Side-chain swaps in a minibinder against a pentapeptide repeat protein

The target was a pentapeptide repeat-containing protein from cyanobacteria (Cyanophyceae), and the binder was an 89-residue miniprotein.

Target sequence: MNAVELLRQYQAGVRNFQQVDLAQVILKNVHLPYINFSQAVLTEADFSQANLEAAIFYQASLDISNFSQAILTGADLRRASLKSALLYKASLNQAKLQKANLRGAIIQRTFLKQADLTGANLVTANLQQANLIDANLTGADLTGANLDNAFLQSANLFQACLDGVDLSQTILTDAIMPDGSRFEG

Starting binder: GTKSKEFMERVVDALMRGETITAEEVAAELRKDPEYANMPQEELLAMIDWLLAKGARRIAPKRGIPLFLIFTVDDSGKLKLYDETKNLQ

Modelled complex:
């Protein structure tokens, strides 16, 4: 299956593309809300500037994919692998990211308001200037992540791992800290 | 294009040998490729980590290393490669 065939089927009303192999597919600027890519192989796919609102990527393979400036509002990315994915300025507000693997992902200036990152792997992720207001990071592994100038107001970091993280430039008003206390700074 | 991909693979090789390269030096070279010539600087700098990960994925099979590489920029603007295989000994 290639991009042209995928777009033709989507325009005909097809939404189920579970387990398709579309590695390195180029789908820049496409409009694919609600598409079901569960368990799809999308390694190195280019979704830059795509509209993927409420798309399903449950357990998808998305390592090194490009979502720069994509709309992923309400998308289901639970247990997806997104290692070193490019999410620069993407919108993931209200996305389901529970147990997603985002190790080394580039999440600069990404919108993650109210996203659910429970148990996510964010080891060495670049979250500079990311908007995580009201996000759920319970149990997330943020070891070595960069949170400089990130907005974590009212975020839940209960049981998150912050080893090697410098929080001196992080906005934590009303956040729940890893020990369960509320940030008072 | 193809030359940008070859360049990024050479950068990954150099970083794996412990050489130092700045993100700005990589950006200047990438702008010679029409694909990146007019990309805003901040966006290009963010893209560099992604392009390095792609280059590393192409090198890892050739070296027989089942790895996933993580890239970062240190306080002086130098690119750092986290090679998990260096910690397997």
């Amino acid at each position: 299956m290639n991009a042209v065939e995928l777009l033709r089927q989507y325009q005909a009303g097809v939404r189920n593309f579970q387990q398709v192999d579309l590695a390195q597919v180029i789908l820049k600027n496409v409009h694919l809300p609600y598409i079901n890519f569960s368990q799809a192989v999308l390694t190195e796919a280019d979704f830059s500037q795509a509209n993927l609102e409420a798309a399903i990527f449950y357990q998808a393979s998305l390592d090194i994919s490009n979502f720069s400036q994509a709309i992923l509002t309400g998308a289901d990315l639970r247990r997806a692998s997104l290692k070193s994915a490019l999410l620069y300025k993407a919108s993931l507000n209200q996305a389901k990211l529970q147990k997603a693997n985002l190790r080394g992902a580039i999440i600069q200036r990404t919108f993650l308001k109210q996203a659910d990152l429970t148990g996510a792997n964010l080891v060495t992720a670049n979250l500079q200037q990311a908007n995580l207001i009201d996000a759920n990071l319970t149990g997330a592994d943020l070891t070595g992540a960069n949170l400089d100038n990130a907005f974590l107001q009212s975020a839940n970091l209960f049981q998150a791992c912050l080893d090697g993280v410098d929080l001196s430039q992080t906005i934590l008003t009303d956040a729940i800290m890893p020990d369960g206390s509320r940030f008072e700074g | 294009g193809t030359k940008s991909k070859e360049f990024m693979e050479r950068v990954v090789d150099a970083l794996m040998r412990g050489e130092t390269i700045t993100a700005e030096e990589v950006a200047a070279e990438l702008r010679k490729d029409p694909e990146y010539a007019n990309m805003p600087q901040e966006e290009l700098l963010a893209m560099i980590d992604w392009l390095l990960a792609k280059g590393a994925r192409r090198i890892a099979p050739k070296r027989g290393i089942p790895l996933f590489l993580i890239f970062t920029v240190d306080d002086s603007g130098k690119l750092k490669l986290y090679d998990e295989t260096k910690n397997l000994q």

The site lay across a series of target loops, where Ile64, Leu86, Tyr88 and Ile106 offered hydrophobic surface and Glu44, Lys83, Arg103 and Arg109 offered charge. The binder met it mainly through its third helix. All structures and outcomes were computed rather than measured, with each effect estimated by comparing predicted interfaces. Each candidate was a single swap made on the baseline, the best design up to that point.

1. R57P put a proline into the binder's third helix, where Arg57 had formed a salt bridge with target Glu44 and rested against Ile64. The verdict on R57P was greatly reduced predicted binding, and the baseline stood. The candidate could not be placed reliably on the target. Proline lacks a backbone amide hydrogen and may have distorted this stretch of helix.

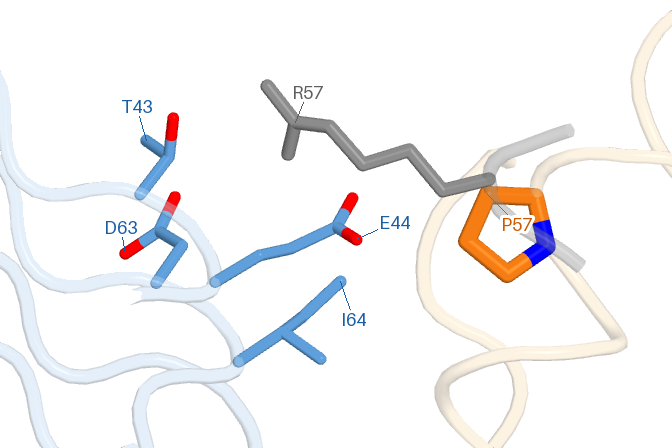
R57P near target Glu44 and Ile64, with the old side chain in gray, the new one in orange and target residues in blue. In every panel, a dashed line is a polar contact in that particular model; the text counts only contacts that most of the models share.

2. A46L enlarged a third-helix alanine that had lain against target Tyr88. On the matter of A46L, modelled binding suffered, and the swap was dropped. No dependable bound arrangement emerged, so the new contacts were unknown. Leucine may have reached too far for the space beside the tyrosine ring.

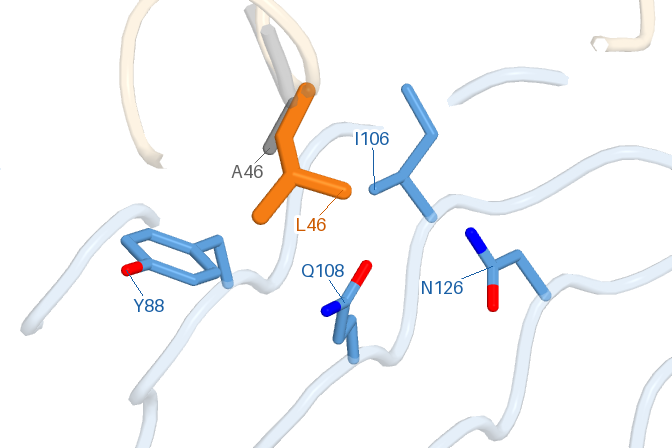
A46L with target Tyr88, Ile106 and Gln108.

3. E42S shortened and neutralized Glu42, a third-helix residue that had touched target Arg109 and paired with its charge. Here E42S kept predicted binding about steady, and the baseline stayed. The serine formed a hydrogen bond to target Tyr88. Either that bond made up for the salt bridge, or the bridge had contributed little.

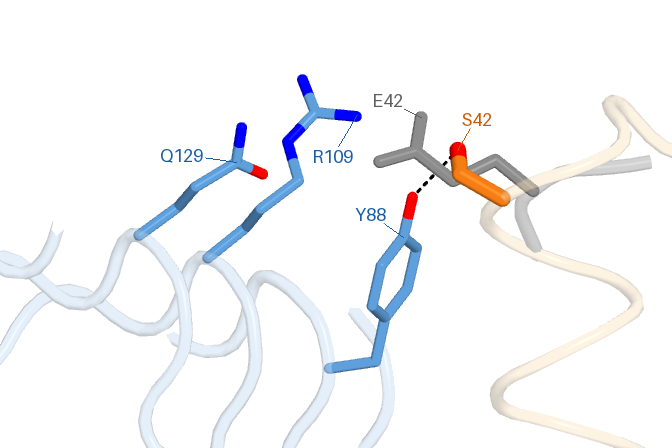
E42S with target Tyr88, Arg109 and Gln129.

4. F68D placed an acid in a binder loop, where Phe68 had contacted target Asp63, Ile64, Lys83 and Arg103. The F68D substitution enhanced predicted affinity for the target, and this candidate became the baseline. Asp68 formed a salt bridge with Lys83. Elsewhere, binder Tyr82 gained contact with target Thr124, while binder Glu42 and Met47 lost their packing against target Arg109 and Leu86, respectively. A carboxylate probably suited the two basic neighbours better than an aromatic ring had.

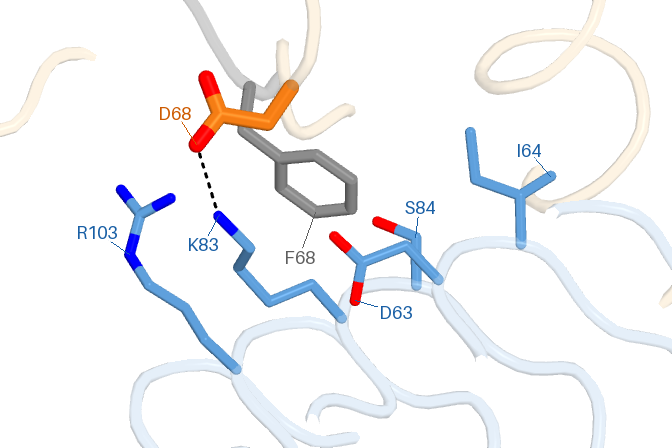
F68D among target Asp63, Ile64, Lys83 and Arg103.

5. E43V replaced a third-helix glutamate that had leaned on target Tyr88. The verdict on E43V was a steep fall in computed binding, so glutamate stayed. The prediction gave no trustworthy complex to explain the loss. Valine is shorter, uncharged and less comfortable in a helix, and any of these differences could have mattered.

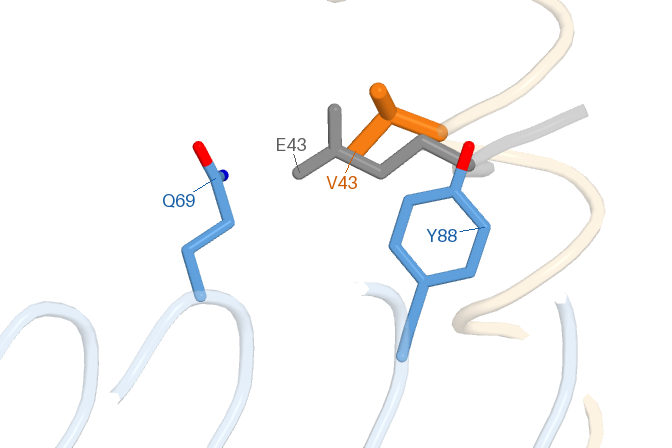
E43V beside target Gln69 and Tyr88.

6. K54R exchanged one basic residue for another on the third helix, where Lys54 had touched target Ile64. On the matter of K54R, predicted binding was essentially unaffected, and lysine was retained. Arginine kept the Ile64 contact, while binder Asp68 switched its salt bridge from target Lys83 to Arg103. The two long, flexible side chains appeared to do the same job.

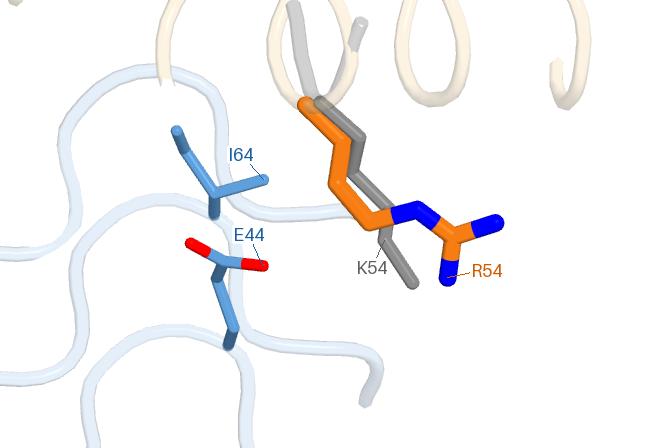
K54R with target Glu44 and Ile64.

7. E42W put a large aromatic group in place of binder Glu42, which still had its salt bridge to target Arg109. Here E42W lowered modelled binding and was set aside. Tryptophan lay against Arg109 but could not pair with its charge. Since uncharged serine had been tolerated on the earlier baseline, bulk seemed a likelier cause than the lost charge alone.

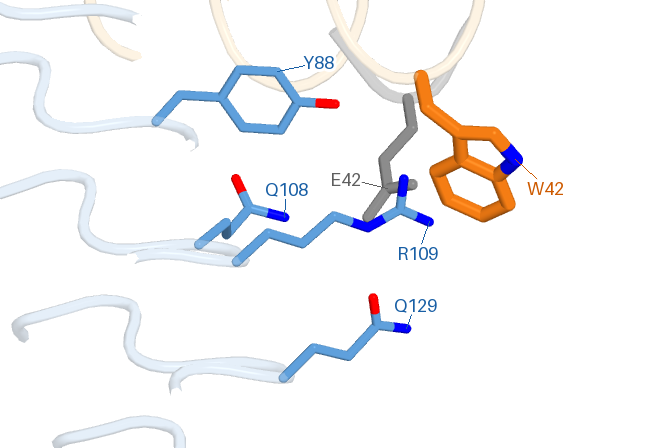
E42W among target Tyr88, Gln108 and Arg109.

8. R57Y replaced binder Arg57, which had packed against target Glu44 and Ile64 and formed a salt bridge with the former. The R57Y substitution was roughly neutral with respect to predicted affinity and was not carried forward. Tyrosine touched both residues and added target Thr43. Binder Glu42 regained its packing against target Arg109, while binder Asp68 lost its bridge to Lys83. Position 57 apparently did not require a charge, which supported a backbone explanation for the proline result.

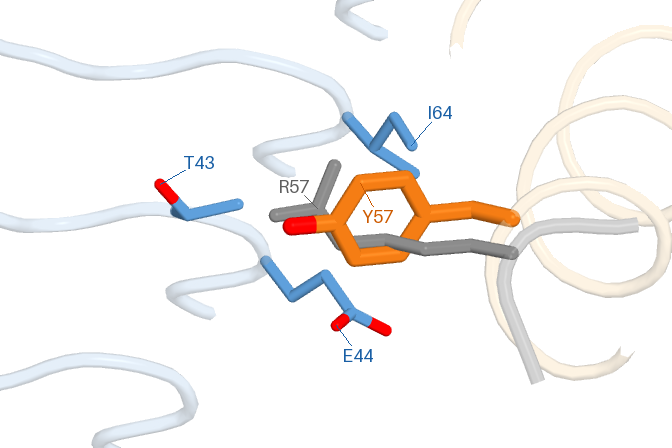
R57Y beside target Thr43, Glu44 and Ile64.

9. D68H exchanged the binder's loop aspartate, the partner of target Lys83, for histidine. The verdict on D68H was reduced predicted binding, and Asp68 remained. Histidine made no lasting contact with the target. With both phenylalanine and histidine ranking below aspartate, a small, negatively charged side chain seemed the better match for this basic patch.

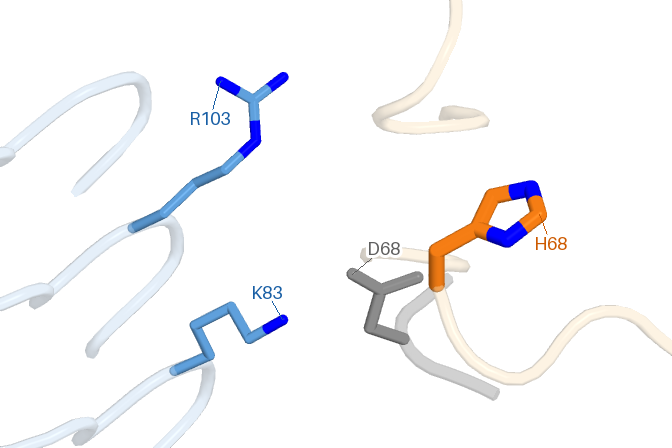
D68H with target Lys83 and Arg103.

10. L88N made a residue at the binder's tail polar, where Leu88 had touched target Gly144. As for L88N, computed binding hardly moved, and the baseline was kept. Asparagine found no consistent partner, while binder Glu42 again packed against target Arg109. The leucine's contact was probably peripheral.

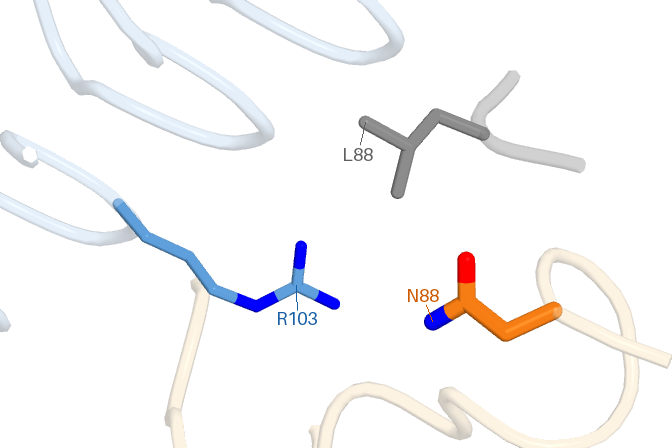
L88N with target Arg103, the old binder superimposed on the new pose.

11. K54Y introduced a ring where binder Lys54 had rested on target Ile64. Here K54Y lowered predicted binding, so lysine stayed. Tyrosine contacted target Glu44 instead. Binder Glu42 and Met47 gained packing against target Arg109 and Leu86, and binder Glu43 gained a hydrogen bond to target Gln69. These additions apparently did not repay the loss of the Ile64 contact or the positive charge, both of which arginine had preserved.

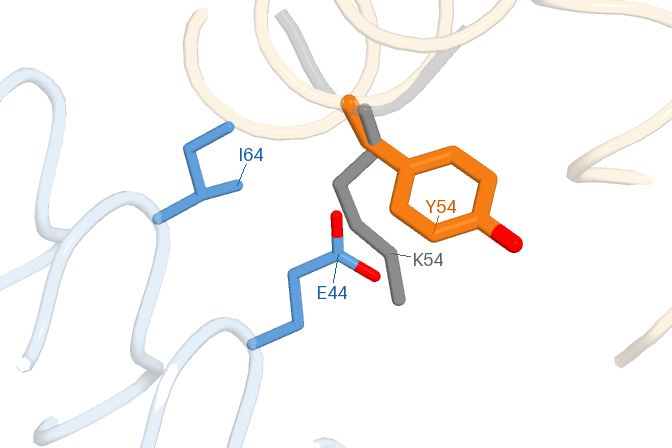
K54Y beside target Glu44 and Ile64.

12. P61R replaced a proline late in the binder's third helix that had made no persistent target contact. The P61R substitution enhanced modelled affinity for the target and joined F68D in the baseline. Arg61 formed a salt bridge with target Glu44. Its long, basic side chain probably helped by reaching that acid, although removing proline may also have eased the helix.

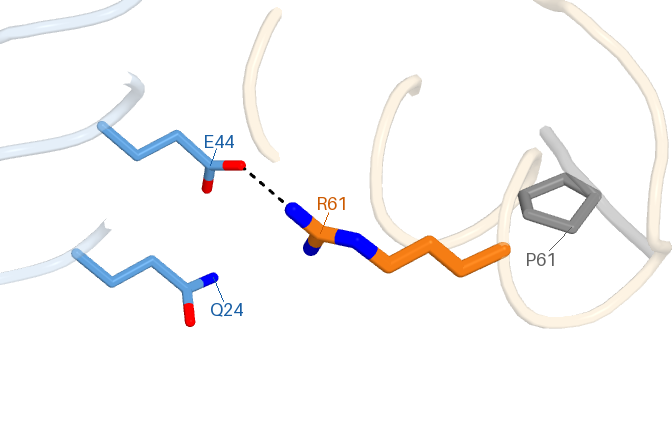
P61R with target Gln24 and Glu44.

13. W50K removed the third helix's tryptophan, which had covered target Ile64, Asn66 and Leu86 and formed a hydrogen bond to the Ile64 backbone. The verdict on W50K was sharply reduced predicted binding, and Trp50 was kept. The candidate had no reliable position on the target. A slender, charged lysine presumably could not replace a ring that supplied both broad packing and a firmly positioned hydrogen bond donor.

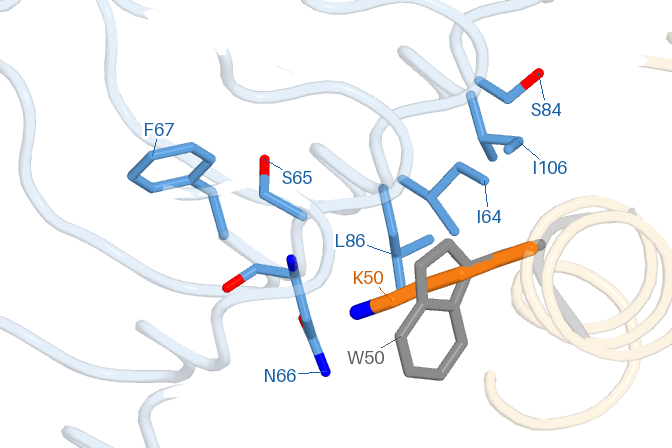
W50K overlaid on the earlier design's pose, with target Ile64, Asn66 and Leu86.

14. A46V modestly enlarged binder Ala46, which sat against target Tyr88. On the matter of A46V, expected binding was about the same, and alanine stayed. Valine kept the Tyr88 contact and reached target Gln108, while binder Trp50 gained contact with target Ile106. The space seemed to admit a compact valine more readily than the longer leucine, without rewarding the extra packing.

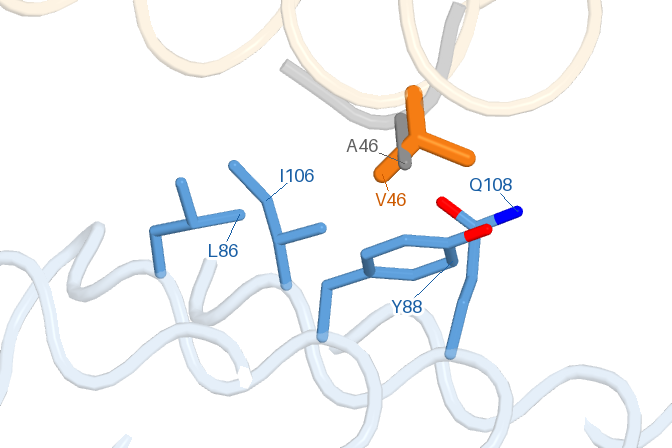
A46V among target Tyr88, Ile106 and Gln108.

15. A53I added bulk to the third helix where Ala53 had touched target Ile64. Here A53I lowered computed binding and was discarded. Isoleucine contacted target Ile64 and Ser84, and binder Glu43 gained a hydrogen bond to target Gln69. However, binder Asp68 and Tyr82 lost their links to target Lys83 and Thr124. The larger side chain may have shifted how the binder sat.

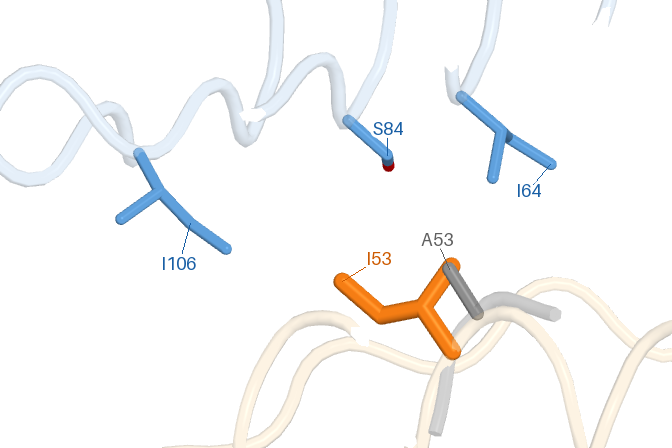
A53I with target Ile64, Ser84 and Ile106.

16. D49P put a proline into the third helix where Asp49 had lain against target Ile106. The D49P substitution greatly enhanced predicted affinity for the target and entered the baseline. Pro49 touched the same isoleucine, and binder Ile70 lost contact with target Gly104, so the contacts did not explain the gain. A nonpolar ring may have suited Ile106 better than a carboxylate, which is costly to shield from water, or it may have favored a useful local backbone shape.

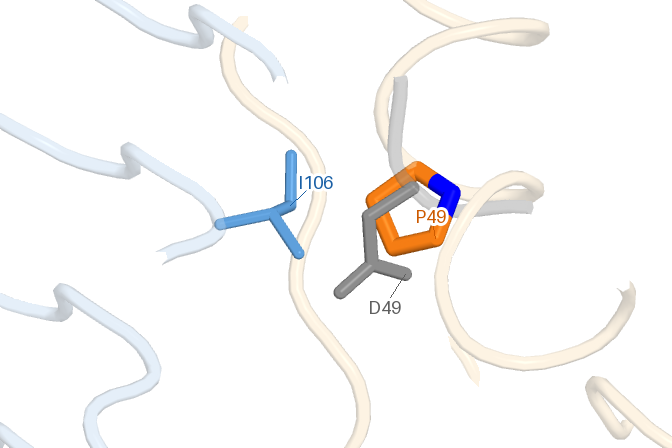
D49P beside target Ile106.

The best design carried F68D, P61R and D49P. Its predicted binding was far better than that of the starting binder, and its interface was modelled with confidence.

Final binder: GTKSKEFMERVVDALMRGETITAEEVAAELRKDPEYANMPQEELLAMIPWLLAKGARRIARKRGIPLDLIFTVDDSGKLKLYDETKNLQ

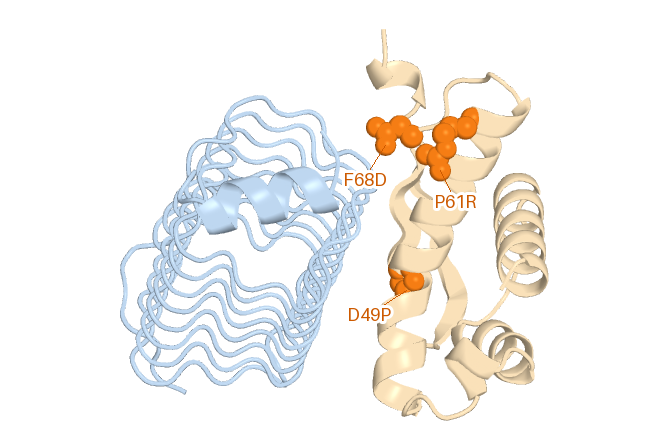
The whole final complex, with the target in pale blue, the binder in pale orange and side chains that differ from the start as orange spheres.

The predictions favored a helix laid across the target's hydrophobic residues, with binder Trp50 covering target Ile64 and Leu86 and bonding to the backbone. Around that tryptophan, they favored proline at 49 against target Ile106, glutamate at 43 and alanine or valine at 46 against target Tyr88, and alanine at 53 and lysine or arginine at 54 against target Ile64. Beyond this core they favored complementary charges, with binder Arg61 facing target Glu44 and binder Asp68 facing target Lys83. Binder Glu84 also paired with target Arg103, though no swap tested its value.

The binder tolerated serine at 42, tyrosine at 57 and asparagine at 88. The choices to avoid, on these predictions, were lysine at 50, valine at 43, bulky side chains at 42, 46 and 53, and aromatic rings at 54 and 68. Proline had to be judged by position, since it was strongly favored at 49 and strongly disfavored at 57 in the same helix.